Side-chain replacements in a minibinder against ribosomal protein uS5

The target is small ribosomal subunit protein uS5 from Salinibacter ruber.

Target sequence: MADRKEQKRVNAEKRQENWVDRLVSVNRVSKVVKGGRRFSFNTVVVVGNEDGLVGTGLGKANEVSSAISKGADDAKKNVIRVPMRDGTIPHKVVGKQDAGKVLLKPASPGTGVIAGGGVRAVLECAGYRNVLTKSLGTSNPHNQVKATINALAETEDALEVARRRDIPLEKVFNG

Starting binder sequence: SPGDDIQLSITYRDDDGNLRVDTFPMYREQDEEFIEIIAEMKDMSPEEAVRVAREKSEALQAQ

Predicted starting complex, target first:
Amino acid sequence: MADRKEQKRVNAEKRQENWVDRLVSVNRVSKVVKGGRRFSFNTVVVVGNEDGLVGTGLGKANEVSSAISKGADDAKKNVIRVPMRDGTIPHKVVGKQDAGKVLLKPASPGTGVIAGGGVRAVLECAGYRNVLTKSLGTSNPHNQVKATINALAETEDALEVARRRDIPLEKVFNG
Amino acid sequence: SPGDDIQLSITYRDDDGNLRVDTFPMYREQDEEFIEIIAEMKDMSPEEAVRVAREKSEALQAQ
Repeated sequence: MADRKEQKRVNAEKRQENWVDRLVSVNRVSKVVKGGRRFSFNTVVVVGNEDGLVGTGLGKANEVSSAISKGADDAKKNVIRVPMRDGTIPHKVVGKQDAGKVLLKPASPGTGVIAGGGVRAVLECAGYRNVLTKSLGTSNPHNQVKATINALAETEDALEVARRRDIPLEKVFNG
Repeated sequence: SPGDDIQLSITYRDDDGNLRVDTFPMYREQDEEFIEIIAEMKDMSPEEAVRVAREKSEALQAQ
């Protein structure tokens, strides 16, 4: 019930939002095709509404602008709602994706988003104003972006459980 | 503000058949000049694309 209701809200918000997108990476890849060598472009794109919705996507095309557009379209299909408390995250969390590992910490007003590259793209597209971050793993942009989103999704799940069961958030984490 | 980093990578096989990934930070995001630079690489050999990417990356860092 609650999961279906939240998904309906996310879908409705996607239809009504002003989207921003940010290109995080472009990878030009050589491949062998008929007649010789061809190149394709792989992109990592983050989209968000700067108000709690954020997603990431991958694009692949023979033209870079097409790869970016496909990445943005893919990212919109993967959008989730993330928890936000006064422009920051509710608690410290670590997210992981393959070798990617990112620590996110709440921060007070005035701190800003202290993050590099793809991690900052996620947080800013989501609309966070104050978050401290540290990359603890690989520099691979897709894994860093996914690790960040996985961290945010984990906190979203905890908030949803606390709301659904009418219990304090710390009990969700502590049992 | 200027200069959120975008990561540009050139992936190719070298003469020994090994997969190579050369990666360059770029301090532009999603402006038309950056997209045109990347599109210009579409038909470049891996060696030329790496040279251009390095030159552009170094020029941006020198600012």

All structures and binding changes described here are computed predictions, not laboratory measurements.

Trial 1. Y12L replaces Tyr12, on the binder's first strand, which grazes target Ser30. According to the structural model, Y12L greatly decreases binding, so the starting design remains the incumbent. The variant cannot be placed reliably on the target. So marginal a contact hardly explains the loss; the ring may instead support the binder's own fold.

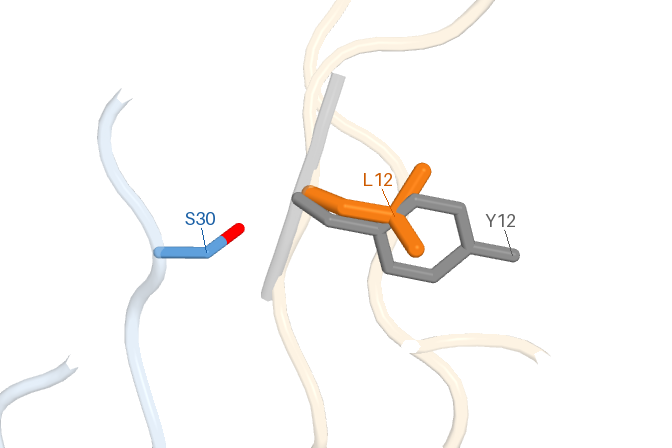
Y12L near target Ser30, with the old side chain in gray, the new one in orange and target residues in blue. Only one of the repeated predictions is pictured each time, with dashes for its possible hydrogen bonds; the description keeps to bonds found in a majority of the models.

Trial 2. I10E replaces binder Ile10, on the same strand, which lightly contacts target Asn27 and Arg28. If I10E is introduced, the predicted result is severely impaired binding. No dependable pose emerges, possibly because glutamate puts a charge where hydrophobic packing is needed and favors a strand less than isoleucine does.

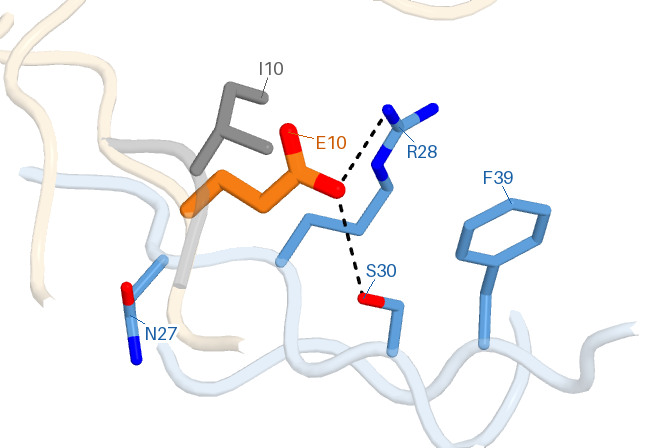
I10E with target Asn27, Arg28, Ser30 and Phe39.

Trial 3. D5V+D43M replaces two binder aspartates: strand residue Asp5, which brushes target Val24, Gly117 and Arg120, and loop residue Asp43, which brushes target Phe39. This variant is expected to bind worse than the incumbent. Val5 keeps only the faint Val24 contact, Met43 has no stable partner, and binder Gln7 gains packing against target Ser25. Losing two negative charges near an arginine-bearing surface may contribute, but the replacements are not separated.

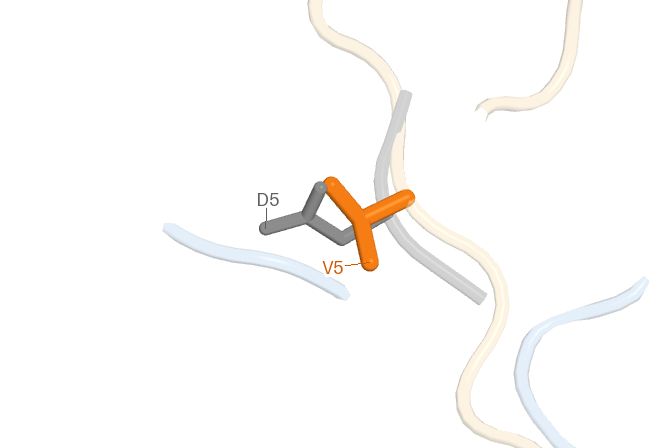
D5V, with no target residue near enough to be drawn.

Trial 4. S9W+T11I alters the binder's first strand. Ser9 forms backbone hydrogen bonds with target Val26 and Arg28 and rests against Asn27; Thr11 pairs with the backbone of target Arg28 and Ser30, hydrogen-bonds to Asn27 and contacts Val29. When S9W+T11I is modeled, the complex is strongly destabilized. No reliable arrangement remains. The bulky indole, the lost hydroxyls or both could disrupt the strand pairing.

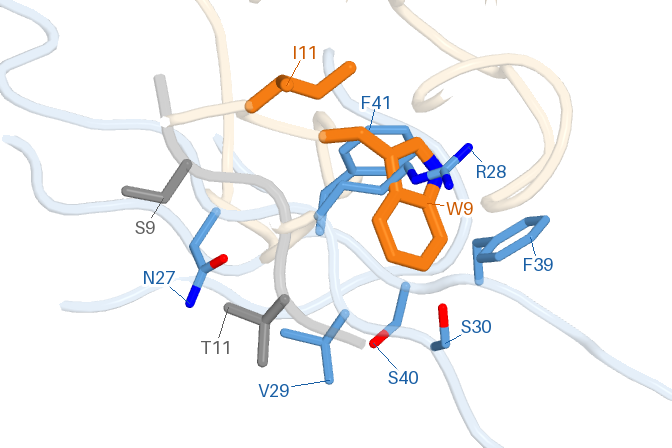
S9W+T11I superimposed on the incumbent's pose, with target Asn27 to Ser30 and Phe39 to Phe41.

Trial 5. D5I replaces binder Asp5 alone, which lightly touches target Val24, Gly117 and Arg120. The predicted binding verdict is steady, and the incumbent stays. Ile5 still grazes Val24 and Gly117, suggesting that the carboxylate contributes little in this design.

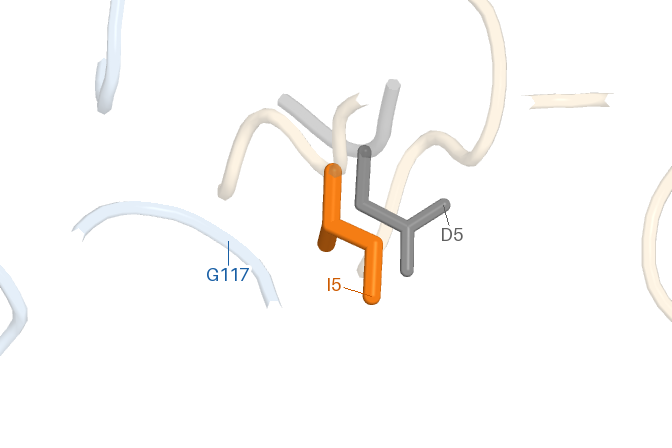
D5I beside target Gly117.

Trial 6. D4W replaces binder loop residue Asp4, which forms salt bridges with target Arg22 and Arg120 but lies near the like-charged Glu124. According to the model, D4W leaves binding essentially unaffected, and it is not retained. Trp4 lies against target Arg22, Arg120, Ala121 and Glu124. Added packing and relief of repulsion plausibly offset the lost salt bridges.

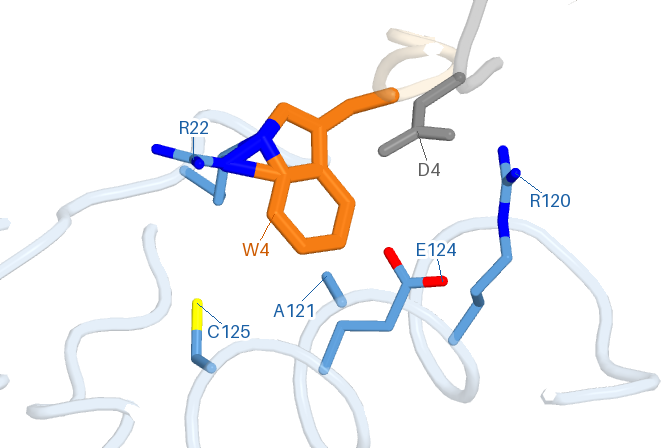
D4W among target Arg22, Arg120, Ala121, Glu124 and Cys125.

Trial 7. F34L+M41I alters the binder's first helix, where Phe34 rests on target Leu23 and Met41 makes a backbone hydrogen bond to target Arg28. If both are introduced, predicted binding improves, and the variant becomes the incumbent. Leu34 only grazes target Leu23 and Val26, and Ile41 keeps the hydrogen bond. Binder Ile35 loses contact with target Ile68, and binder Lys42 loses its salt bridge to target Glu63. These contacts do not explain the gain, and neither replacement can be credited alone.

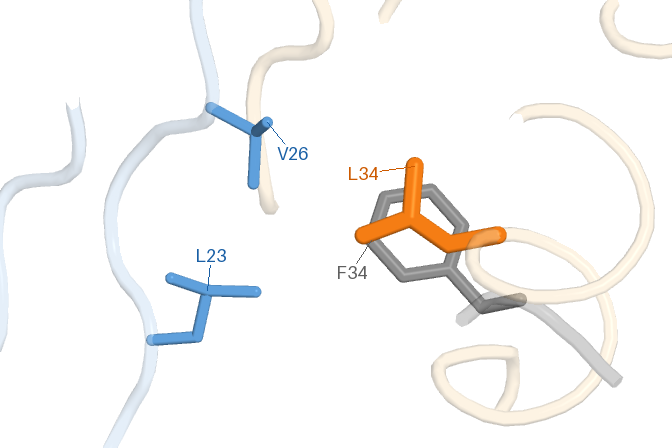
F34L with target Leu23 and Val26.

Trial 8. D31Q replaces Asp31, on the same binder helix, which has no consistent target contact. This variant is expected to bind better and becomes the incumbent. Gln31 packs against target Leu23, probably because a longer, uncharged side chain suits a hydrophobic neighbor better than a short carboxylate does.

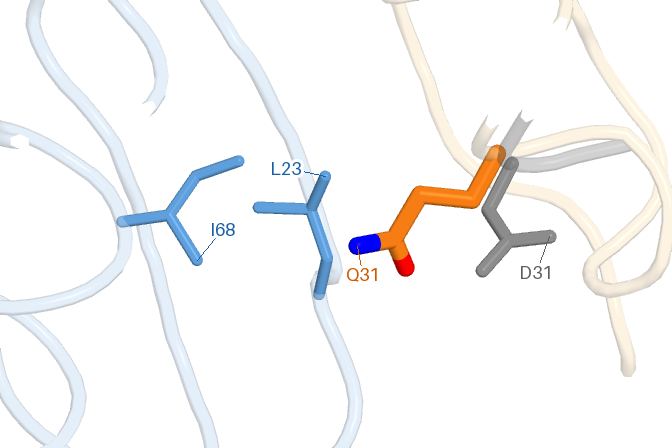
D31Q with target Leu23 and Ile68.

Trial 9. P2Q replaces Pro2, in the binder's N-terminal loop, which does not steadily engage the target. When P2Q is modeled, the complex is about as stable as before, and the incumbent stands. Gln2 likewise finds no partner, consistent with a position outside the interface.

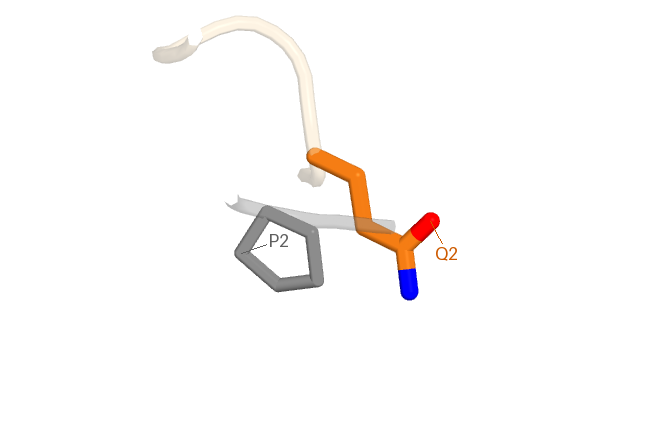
P2Q, with no target residue within drawing range.

Trial 10. I6V+I10K replaces two binder strand residues: Ile6, which packs against target Leu23, and Ile10, which grazes target Asn27 and Arg28. The computed verdict is much worse binding. The variant has no trustworthy pose. As with I10E, a charge at position 10 is a plausible cause, although the shorter Val6 may contribute.

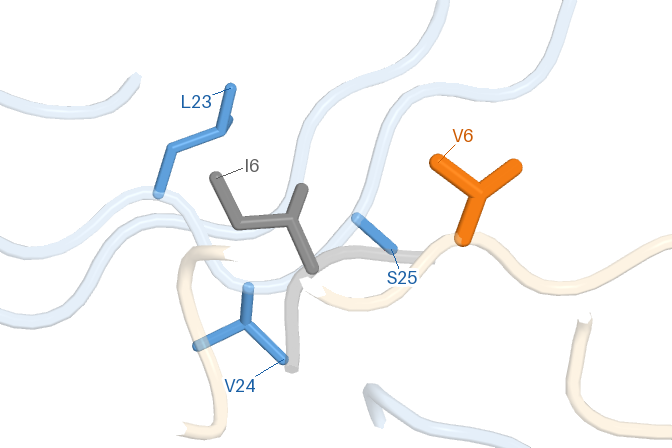
I6V superimposed on the incumbent's pose, with target Leu23, Val24 and Ser25.

Trial 11. S9H+I10W replaces binder Ser9, paired with target Val26 and Arg28 and lying against Asn27, and binder Ile10, in slight contact with target Asn27 and Arg28. According to the model, the pair sharply decreases binding. New contacts cannot be assigned with confidence. Two adjacent rings may crowd the paired strands or disturb the binder's fold.

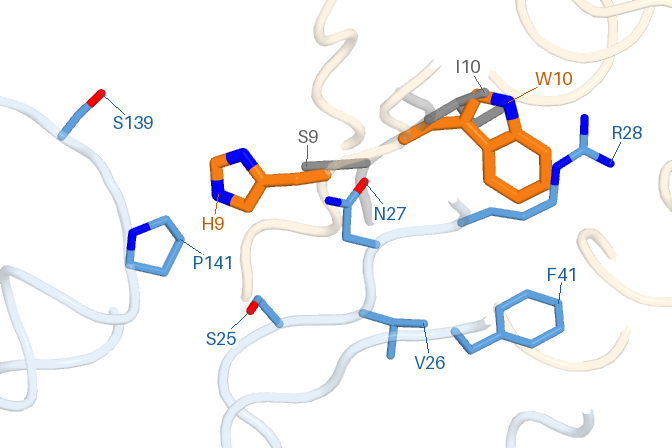
S9H+I10W superimposed on the incumbent's pose, with target Ser25 to Arg28, Phe41, Ser139 and Pro141.

Trial 12. P2F+P46E replaces binder Pro2, which lacks a stable target contact, and Pro46, in the binder's second helix, which rests against target Arg37. If both are introduced, the prediction is impaired binding. Phe2 remains unengaged, while Glu46 forms a salt bridge with Arg37. That bridge may not repay the loss of proline's packing and rigidity, though an effect of P2F is not excluded.

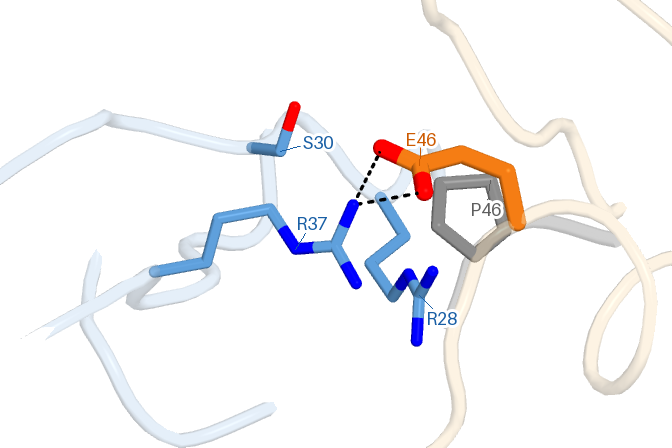
P46E with target Arg28, Ser30 and Arg37.

Trial 13. S9Y replaces only binder Ser9, which contacts target Asn27 and pairs with Val26 and Arg28. This variant is expected to bind worse. Tyr9 keeps the backbone bonds and packs against target Ser25, Asn27 and Pro141, so the contacts alone do not explain the decline. Strain from a large ring would fit all three replacements tried here.

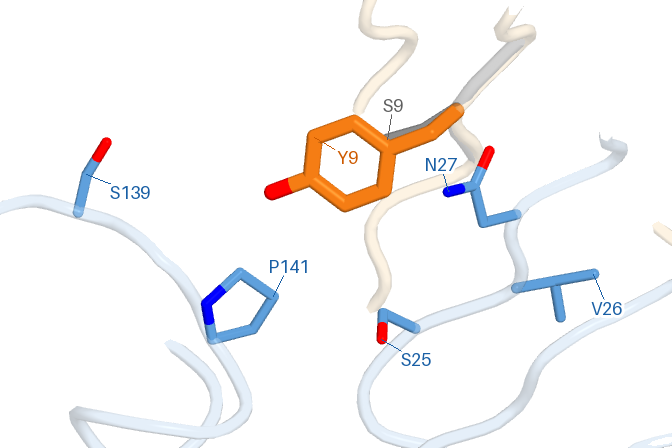
S9Y with target Ser25, Val26, Asn27, Ser139 and Pro141.

Trial 14. Q7V+Q31F replaces binder Gln7, which pairs with the backbone of target Val24 and Val26 and contacts Ser25 and Pro141, and binder Gln31, which rests on target Leu23. When the pair is modeled, the complex is greatly destabilized. No credible pose results. Valine may lack glutamine's reach, or phenylalanine may crowd Leu23; the trial cannot distinguish these.

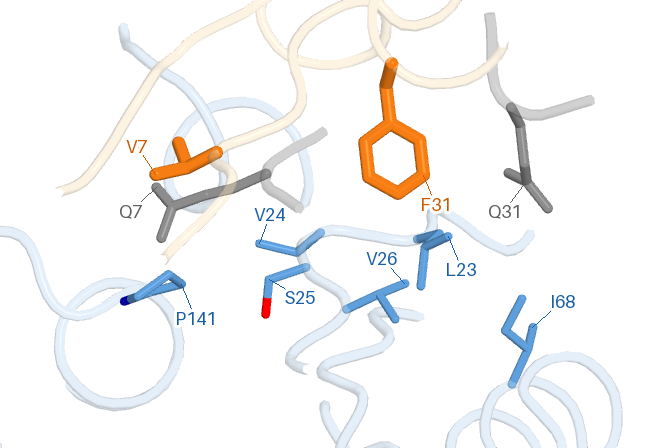
Q7V+Q31F superimposed on the incumbent's pose, with target Leu23 to Val26, Ile68 and Pro141.

Trial 15. D43N replaces binder loop residue Asp43, which skims target Phe39. The predicted binding verdict is little change, and the incumbent is kept. Asn43 makes no lasting target contact, so this charge appears dispensable on its own.

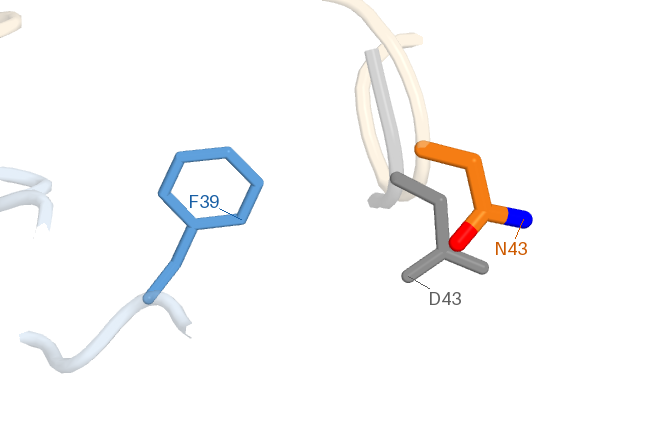
D43N near target Phe39.

Trial 16. D4P+I38A replaces binder Asp4, salt-bridged to target Arg120 and close to Glu124, and binder helix residue Ile38, which packs against target Val26, Phe41 and Val64. According to the model, the pair greatly increases binding, and the variant becomes the incumbent. Pro4 grazes target Gly117, and Ala38 still contacts Phe41 and Val64. Binder Ile6 shifts from target Leu23 to Val24, and binder Ser9 trades packing for a hydrogen bond with target Asn27. Binder Lys42 gains a hydrogen bond to the backbone of target Phe39, while binder Pro46 leaves target Arg37. Alanine may let the helix settle closer, and proline may relieve charge repulsion, but their shares are unresolved.

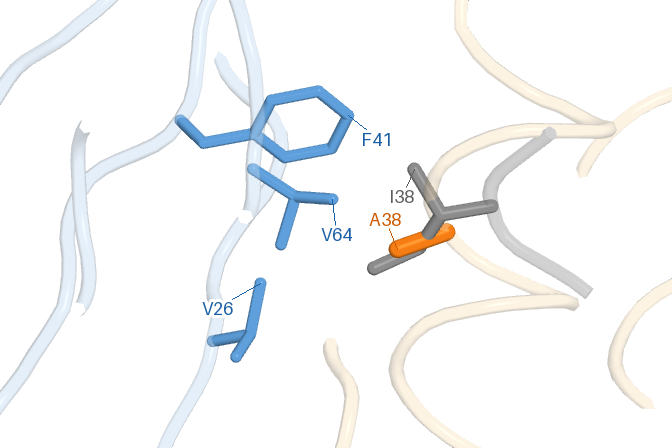
I38A with target Val26, Phe41 and Val64.

Trial 17. D5Y+K42H replaces binder Asp5, now salt-bridged to target Arg120, and binder Lys42, which hydrogen-bonds to target Arg28 and Phe39 and lies against Phe41 and Asn62. If both are introduced, the predicted result is severely impaired binding. The variant cannot be positioned reliably. Loss of the salt bridge, of lysine's long reach or of both is a likely cause.

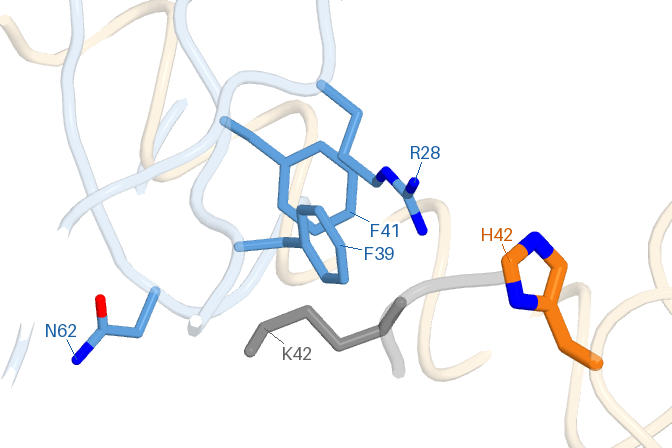
K42H superimposed on the incumbent's pose, with target Arg28, Phe39, Phe41 and Asn62.

The best design of the series is that of trial 16, which carries D4P+D31Q+F34L+I38A+M41I. Its interface is modeled with confidence, and it is predicted to bind far better than the start.

Final binder sequence: SPGPDIQLSITYRDDDGNLRVDTFPMYREQQEELIEIAAEIKDMSPEEAVRVAREKSEALQAQ

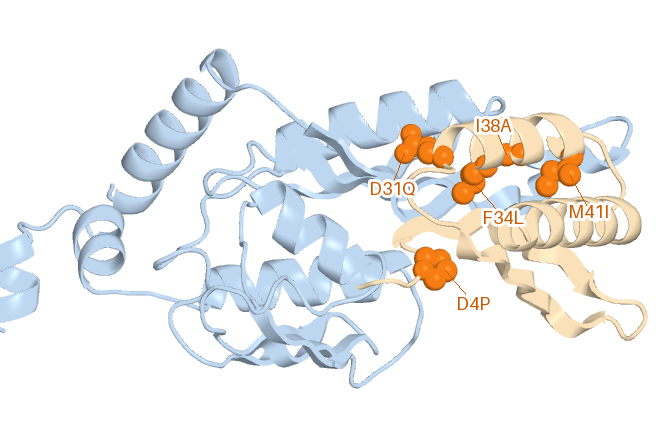
The final complex, with the target in pale blue, the binder in pale orange and side chains that differ from the start as orange spheres.

The predictions favor a binder strand that pairs with target Val24, Val26 and Arg28 through the backbones of Gln7, Ser9 and Thr11. Small hydroxyl side chains at binder positions 9 and 11 hydrogen-bond to target Asn27, while aliphatic Ile6 and Leu8 of the binder cover target Val24 and Val26. Binder Ile10 and Tyr12 are best kept despite their scant contacts.

Along the binder helix, the favored combination is neutral Gln31 on target Leu23, aliphatic Leu34 and Ile35 on target Val26 and Ile68, and a small Ala38 against target Phe41 and Val64. Binder Ile41, Lys42 and Met44 hold target Arg28 through backbone hydrogen bonds, with the long lysine also reaching target Phe39, Phe41 and Asn62. At the edge, binder Asp5 forms a salt bridge with target Arg120, as does the binder's own Arg28 with target Glu124.

The predictions disfavor rings at binder position 9, charge at position 10 and leucine at position 12. On the weaker evidence of paired replacements, they also caution against bulk at position 10 and against replacing binder Gln7, Thr11, Lys42 or Pro46. Extra packing or a new salt bridge does not by itself ensure better predicted binding.